Client: This site, on a polymerase nucleotidyl transferase domain-containing protein from the Parcubacteria group, mixes exposed hydrophobic side chains with charges and open backbone groups. How does a binder cover the first while satisfying the rest?

The target is: MDLKQIEKKIEPIMKKYGVKSAGIFGSYARGEADKGSDLDILIDYDVTLSLFELVALERELSEALNVKVDVVTKKFLNHLVEPFVRRDLKMIYDGR

The starting 71-residue minibinder is: MTDEEFARNEELLRSLIRKLKEHIRGIVSQGGPDEEEKQLMRDASRLKRLVKKNPRLYELFERAVFEGMNQ

The predicted pose of the binder on its target:
């Protein structure tokens, strides 16, 4: 599944949850993913989402993409891992 | 999703516990209260109520809070 297909499938879900922007990172962004790999998505949002909303979003994305999605928020990204995330990041959604 | 829907799905409750730990750790490492910290406190209270009748999940919840605060 290519990035354009991902973008199209996630757009209505990202709008539903008020996501401002989203990008793929990790093994999927590097082209190193296997069957056991999670799809790592970094999101940013303007309105604070609850953890319950984040888990619901994660589940909806997983169902839409038929892969286990792990959602990470920009606001809680650890400084030690941030450079590695930024290195790999490929943007897949812009809600502006 | 309602509290009942989350309560019936142990996998979702375990995901919530994991994200709670990660977000607590993020607040502690970056410092300072704000709207995200207030929301996280509300989330922790809600999750505690959902897991308190399941001893295994309650233990995981308590551990996640402790580890988030002390890492």
């Amino acid at each position: 599944m290519d990035l354009k297909q991902i973008e199209k499938k996630i757009e209505p879900i990202m709008k539903k949850y008020g996501v401002k922007s989203a990008g793929i990172f990790g093994s999927y962004a590097r082209g190193e993913a296997d069957k056991g790999s999670d799809l790592d998505i970094l999101i940013d949002y303007d309105v604070t989402l609850s953890l319950f909303e984040l888990v619901a979003l994660e589940r909806e994305l997983s169902e839409a993409l038929n892969v286990k999605v792990d959602v990470v928020t920009k606001k809680f990204l650890n400084h030690l891992v941030e450079p590695f995330v930024r290195r790999d990041l490929k943007m897949i959604y812009d809600g502006r | 999703m309602t509290d009942e829907e989350f309560a019936r799905n142990e996998e979702l409750l375990r995901s919530l516990i994991r994200k709670l730990k990660e977000h607590i750790r993020g607040i502690v490492s970056q410092g300072g209260p704000d709207e995200e910290e207030k929301q996280l406190m509300r989330d922790a209270s809600r999750l505690k109520r959902l897991v308190k009748k399941n001893p295994r999940l309650y233990e995981l919840f308590e551990r996640a809070v402790f580890e988030g605060m002390n890492q």

Consultant: All structures and binding changes here are computed, not measured. The binder's second and third helices surround target L51, F52, V55 and F76. Around that patch, binder K19 pairs with target E58 and D70, and binder E36 with target K75.

Client: What does L20→S + E36→Q + R46→M do? Binder L20 touches target L51, R46 touches F52, and E36 meets T48 and F76 besides K75.

Consultant: Predicted affinity is far lower, with no reliable binding arrangement. Losing hydrophobic cover and a charge pair could both hurt, but their effects cannot be separated.

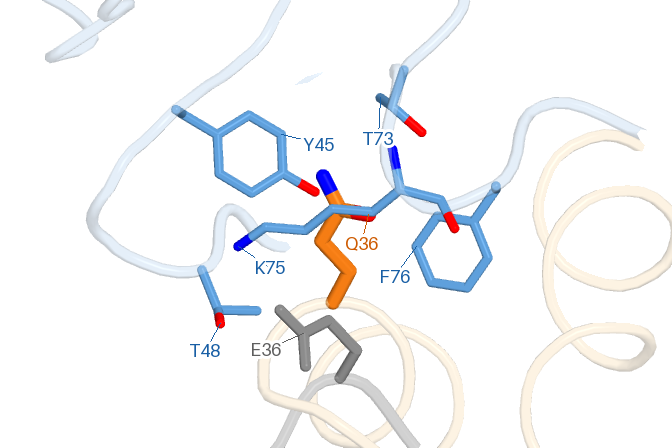
E36→Q overlaid on the earlier pose, with the old side chain gray, the new one orange, and target residues including T48, K75 and F76 blue. Here and below, any dashes link polar atoms that lie close in one sampled model; the text goes by what most predictions agree on, which may be fewer bonds.

Client: And L12→Y + D43→S + R46→F? Binder L12 rests on target R59 and R46 on F52, while D43 contacts S50 and hydrogen-bonds to the L51 backbone.

Consultant: This is predicted to destabilize the complex greatly, leaving new contacts uncertain. Serine may miss the backbone bond, or the added rings may fit poorly.

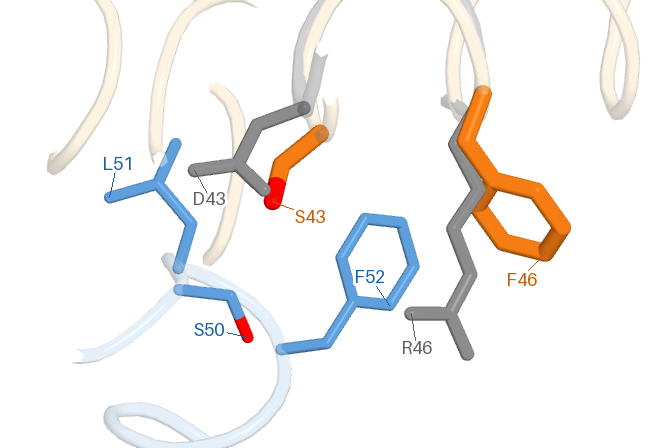
D43→S + R46→F overlaid on the earlier pose, beside target S50, L51 and F52.

Client: What about D43→I alone, at that same backbone contact?

Consultant: Predicted affinity falls sharply, and no dependable pose emerges. Isoleucine cannot accept a hydrogen bond through its side chain, so it probably leaves the backbone NH of target L51 unsatisfied.

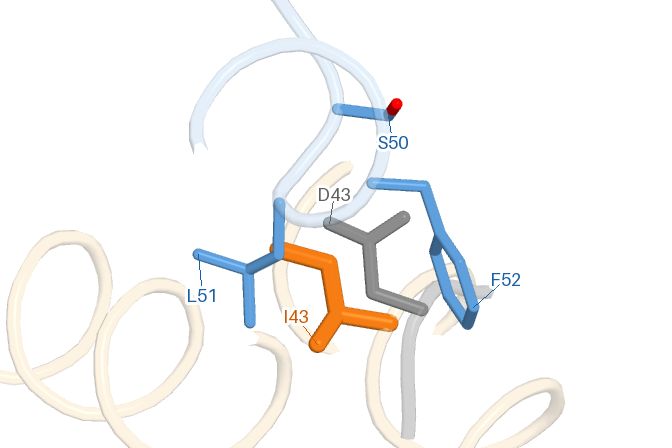
D43→I overlaid on the earlier pose, beside target S50, L51 and F52.

Client: How does L20→V + E36→D + R46→V fare, at the contacts with target L51, K75 and F52 respectively?

Consultant: It is predicted to be strongly destabilizing, with the binder's placement unresolved. Every replacement is shorter, so lost reach is a plausible cause.

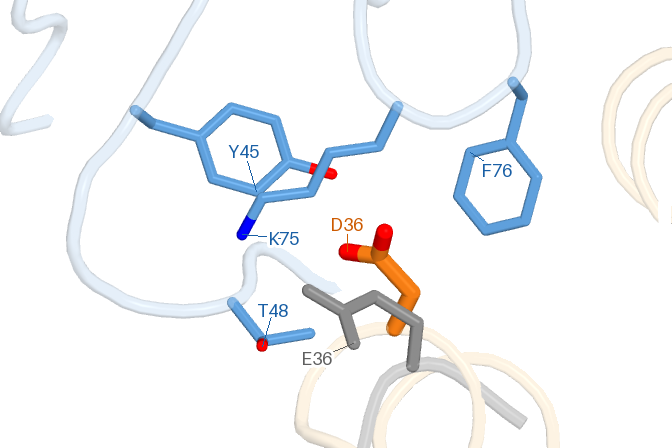
E36→D overlaid on the earlier pose, near target Y45, T48, K75 and F76.

Client: Consider S15→N + K19→A + L47→Y. Binder S15 and K19 touch target V55, and L47 grazes F52. K19 also bonds to the target's V71 backbone.

Consultant: Predicted affinity is much lower, without a trustworthy pose. Alanine cannot supply lysine's salt bridges or backbone bond, though the other substitutions may contribute.

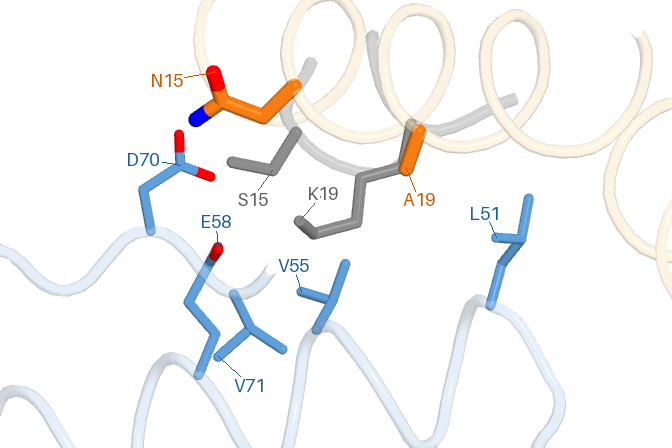
S15→N + K19→A overlaid on the earlier pose, near target V55, E58, D70 and V71.

Client: And K19→R + L20→Y + E36→D, facing the target's acidic pair, L51 and K75 respectively?

Consultant: A large destabilization is predicted, again with no clear pose. The charges are preserved, which suggests that length and shape matter somewhere among these positions.

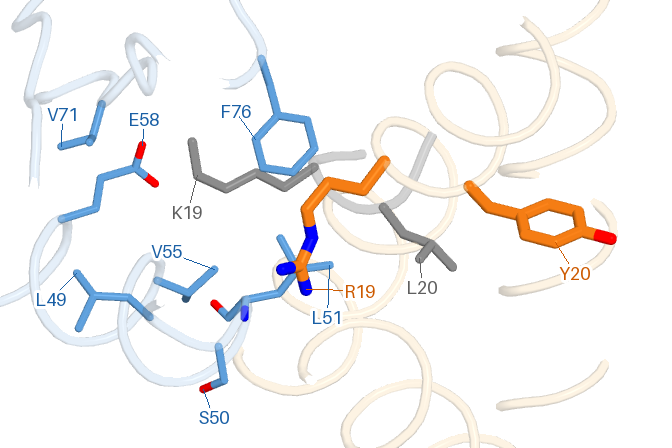
K19→R + L20→Y overlaid on the earlier pose, near target L51, E58 and V71.

Client: Binder F6 lies against target F52. What happens with F6→W?

Consultant: Predicted affinity is essentially unchanged. The larger ring keeps target F52 and reaches V55, but extra contact need not bring a net gain. The starting design remains the current lead.

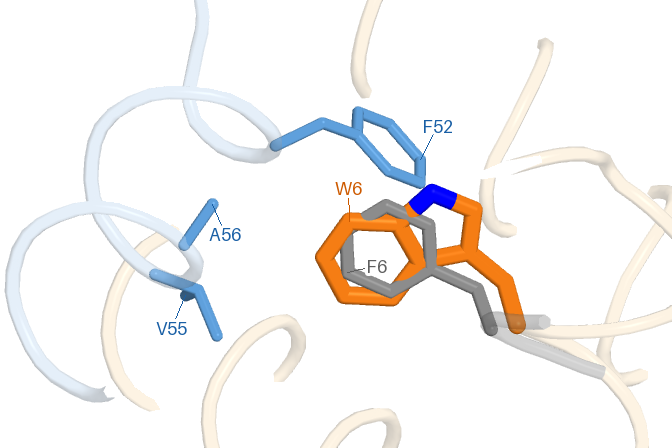
F6→W beside target F52, V55 and A56.

Client: What about H23→W, where the binder's histidine touches target L51 and F76?

Consultant: Predicted affinity is far lower. Tryptophan touches the same residues, but the binder shifts and its L40 loses target L51. The ring seems too bulky for this space.

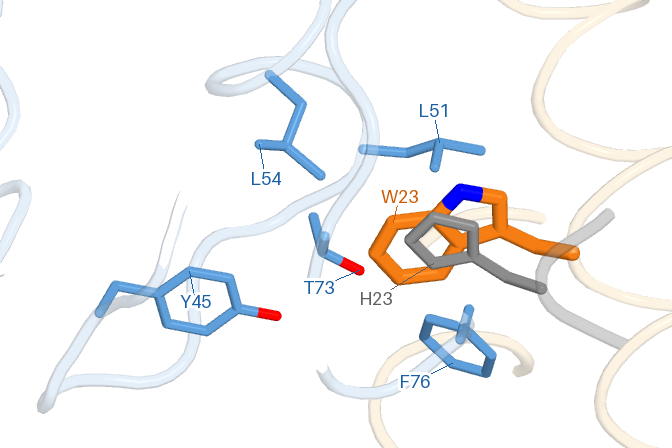
H23→W among target residues including L51, L54 and F76.

Client: Binder L40 also covers target L51. What does L40→Q give?

Consultant: It is predicted to destabilize the complex severely, and no reliable pose remains. A polar amide is probably a poor partner for that leucine, since burying it costs hydrogen bonds to water.

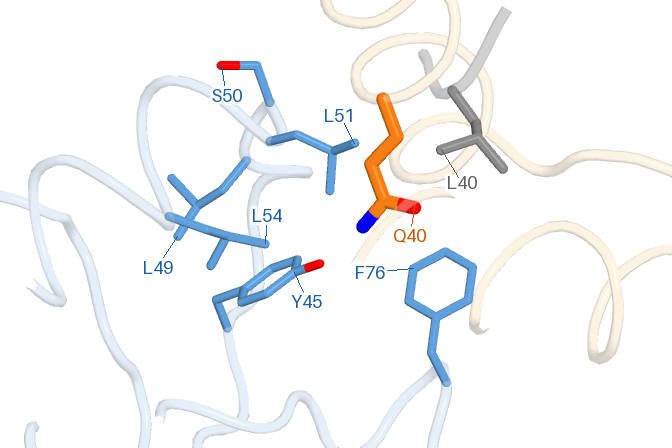
L40→Q overlaid on the earlier pose, near target L49, L51 and F76.

Client: And S15→R, where the binder's serine touches target V55?

Consultant: Predicted affinity is higher. Arginine keeps that contact and forms salt bridges with target E58 and D70, which plausibly explains the gain in this background. This variant becomes the current lead.

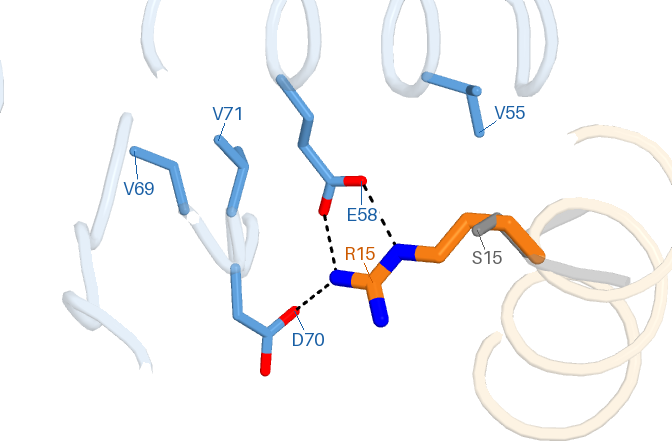
S15→R beside target V55, E58 and D70.

Client: Binder M1 only brushes target A56 and R59. How about M1→W?

Consultant: Predicted affinity is lower than the current lead's. Tryptophan settles against both residues, so the contacts do not explain the loss. M1 stays.

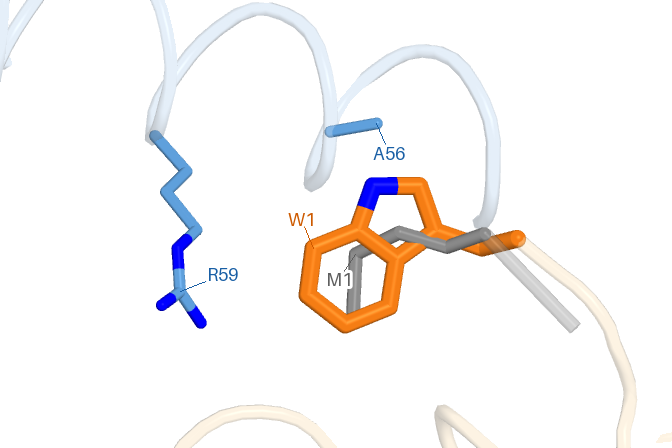
M1→W beside target A56 and R59.

Client: Take L20→A + Q30→N + P33→A. In the current lead, L20 touches target L51, Q30 touches H79, and loop residue P33 has no lasting contact.

Consultant: The complex is predicted to be far less stable, with no convincing arrangement. Uncovering target L51 would fit the other variants that replace L20, but none changes it alone.

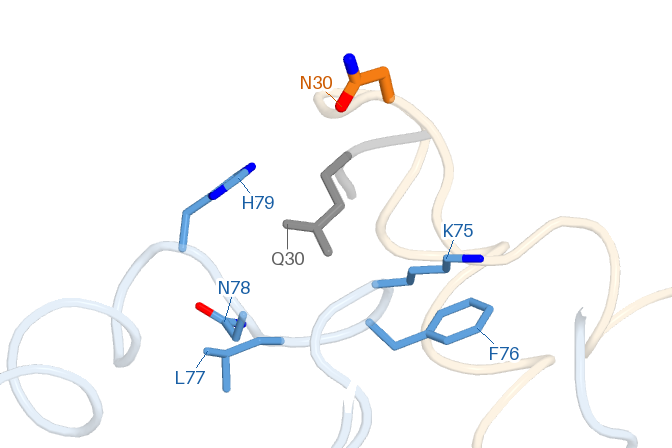
Q30→N overlaid on the earlier pose, near target L77, N78 and H79.

Client: What of E35→P? That binder glutamate scarcely reaches target T48.

Consultant: Predicted affinity hardly moves, and the substitution is not kept. Proline makes no steady contact; binder E36 loses a hydrogen bond to target T48, while M1 gains contact with target A56. Proline may be tolerated because it sits near the start of the third helix.

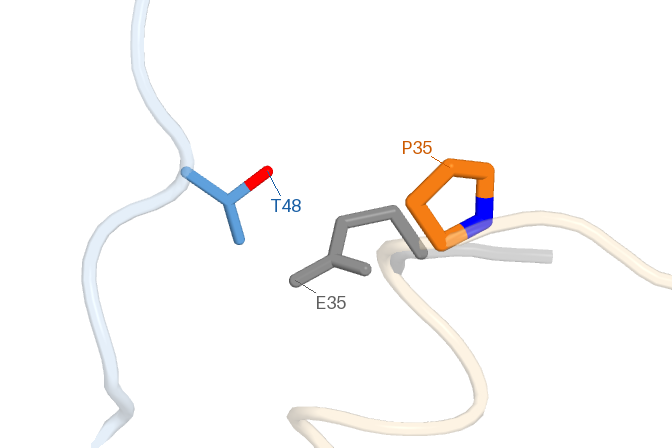
E35→P beside target T48.

Client: And F6→W + G26→A + G32→A? Binder F6 touches target F52, G26 skims F76, and G32, in a loop, has no steady partner.

Consultant: This is predicted to stabilize the complex and becomes the current lead. W6 spans target F52 and V55, and both alanines meet F76. Binder Q30 also gains contact with target N78, and E36 a hydrogen bond to Y45. Since F6→W alone is neutral in the starting design, the new methyl groups around F76 may be responsible, but neither is isolated.

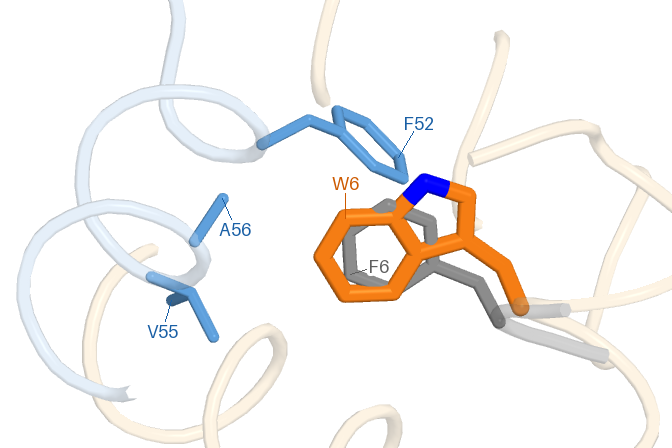
F6→W with target F52, V55 and A56.

Client: What follows from W6→V + H23→M + E36→L? Binder W6 covers target F52 and V55, H23 touches F76, and E36 bonds to Y45, T48 and K75.

Consultant: Predicted affinity is lower. V6 only grazes target F52, M23 touches L54 and F76, and L36 lies against T48, K75 and F76 without the polar bonds. Binder A32 and L40 lose their contacts, although M1 gains target A56. Lost packing and lost polar bonds probably share the cost.

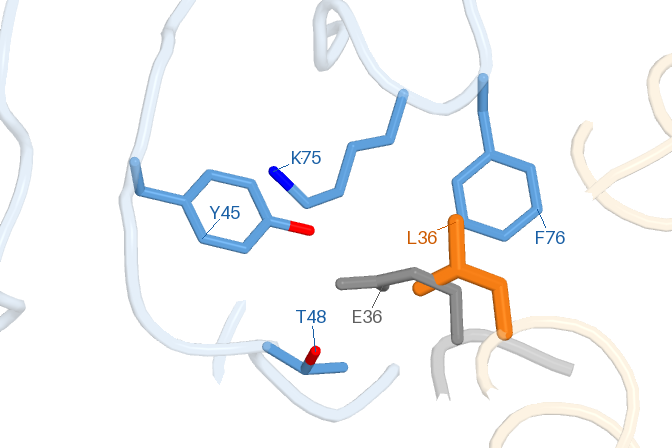
E36→L beside target Y45, T48, K75 and F76.

Client: How about L16→M + E35→L + D43→V? Binder L16 contacts target L51, F52 and V55, E35 brushes T48, and D43 holds the L51 backbone.

Consultant: Predicted affinity drops steeply, and the pose is undetermined. Valine, like isoleucine, cannot make the aspartate's hydrogen bond, a likely cause, though the other substitutions may add to it.

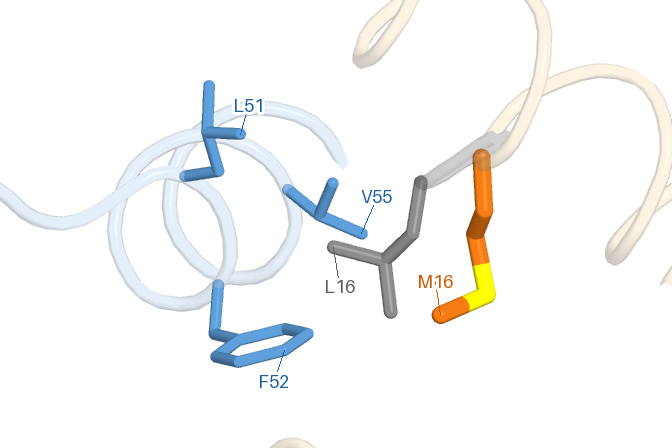
L16→M beside target L51, F52 and V55.

Client: And R15→S? That binder arginine touches target V55 and pairs with E58 and D70.

Consultant: Predicted affinity is about the same, so R15 stays. Serine keeps target V55 without the salt bridges, and binder K19 gains contact with V55. Arginine's benefit apparently depends on the background, perhaps mattering less once packing elsewhere improves.

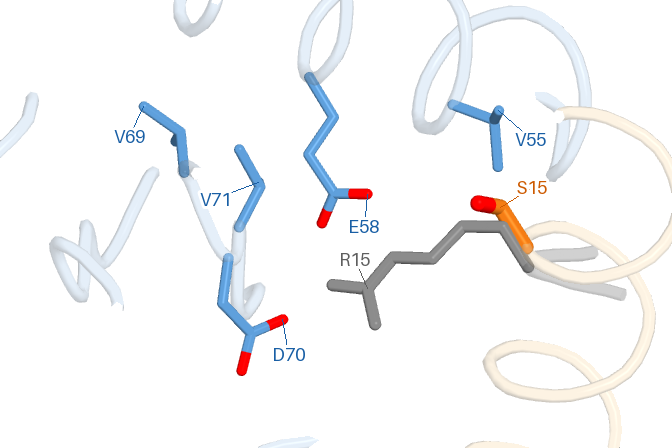
R15→S beside target V55, E58 and D70.

Client: Which design comes out best overall?

Consultant: The one carrying F6→W + S15→R + G26→A + G32→A, with far higher predicted affinity than the start and a confidently modelled interface.

Its sequence is: MTDEEWARNEELLRRLIRKLKEHIRAIVSQGAPDEEEKQLMRDASRLKRLVKKNPRLYELFERAVFEGMNQ

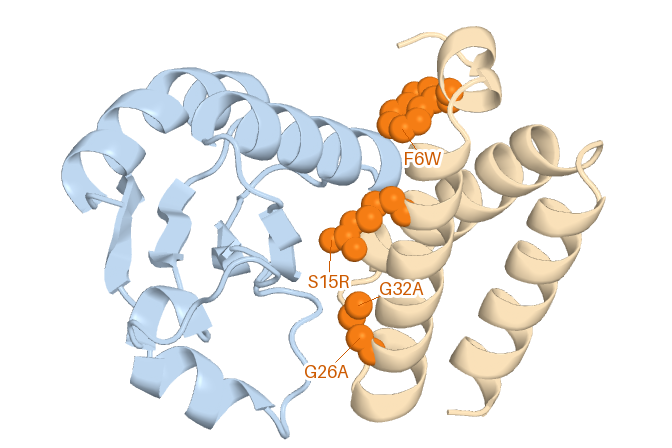
The final complex, with the target pale blue, the binder pale orange, and side chains that differ from the start as orange spheres.

Client: What does this target want from a binder?

Consultant: The predictions favor close hydrophobic cover: binder leucines 16, 20 and 40 around target L51, an aromatic residue at 6 against F52, and H23, A26, I27 and A32 around F76. They also favor well-placed polar partners: binder D43 for the target's L51 backbone, E36 for Y45, T48 and K75, and K19 for E58, D70 and the V71 backbone, with R15 helpful in some contexts.

Single substitutions argue against isoleucine at binder position 43, glutamine at 40, and tryptophan at 23 or 1. Replacing K19, L20 or E36 also looks unfavorable, though that evidence comes only from combined substitutions.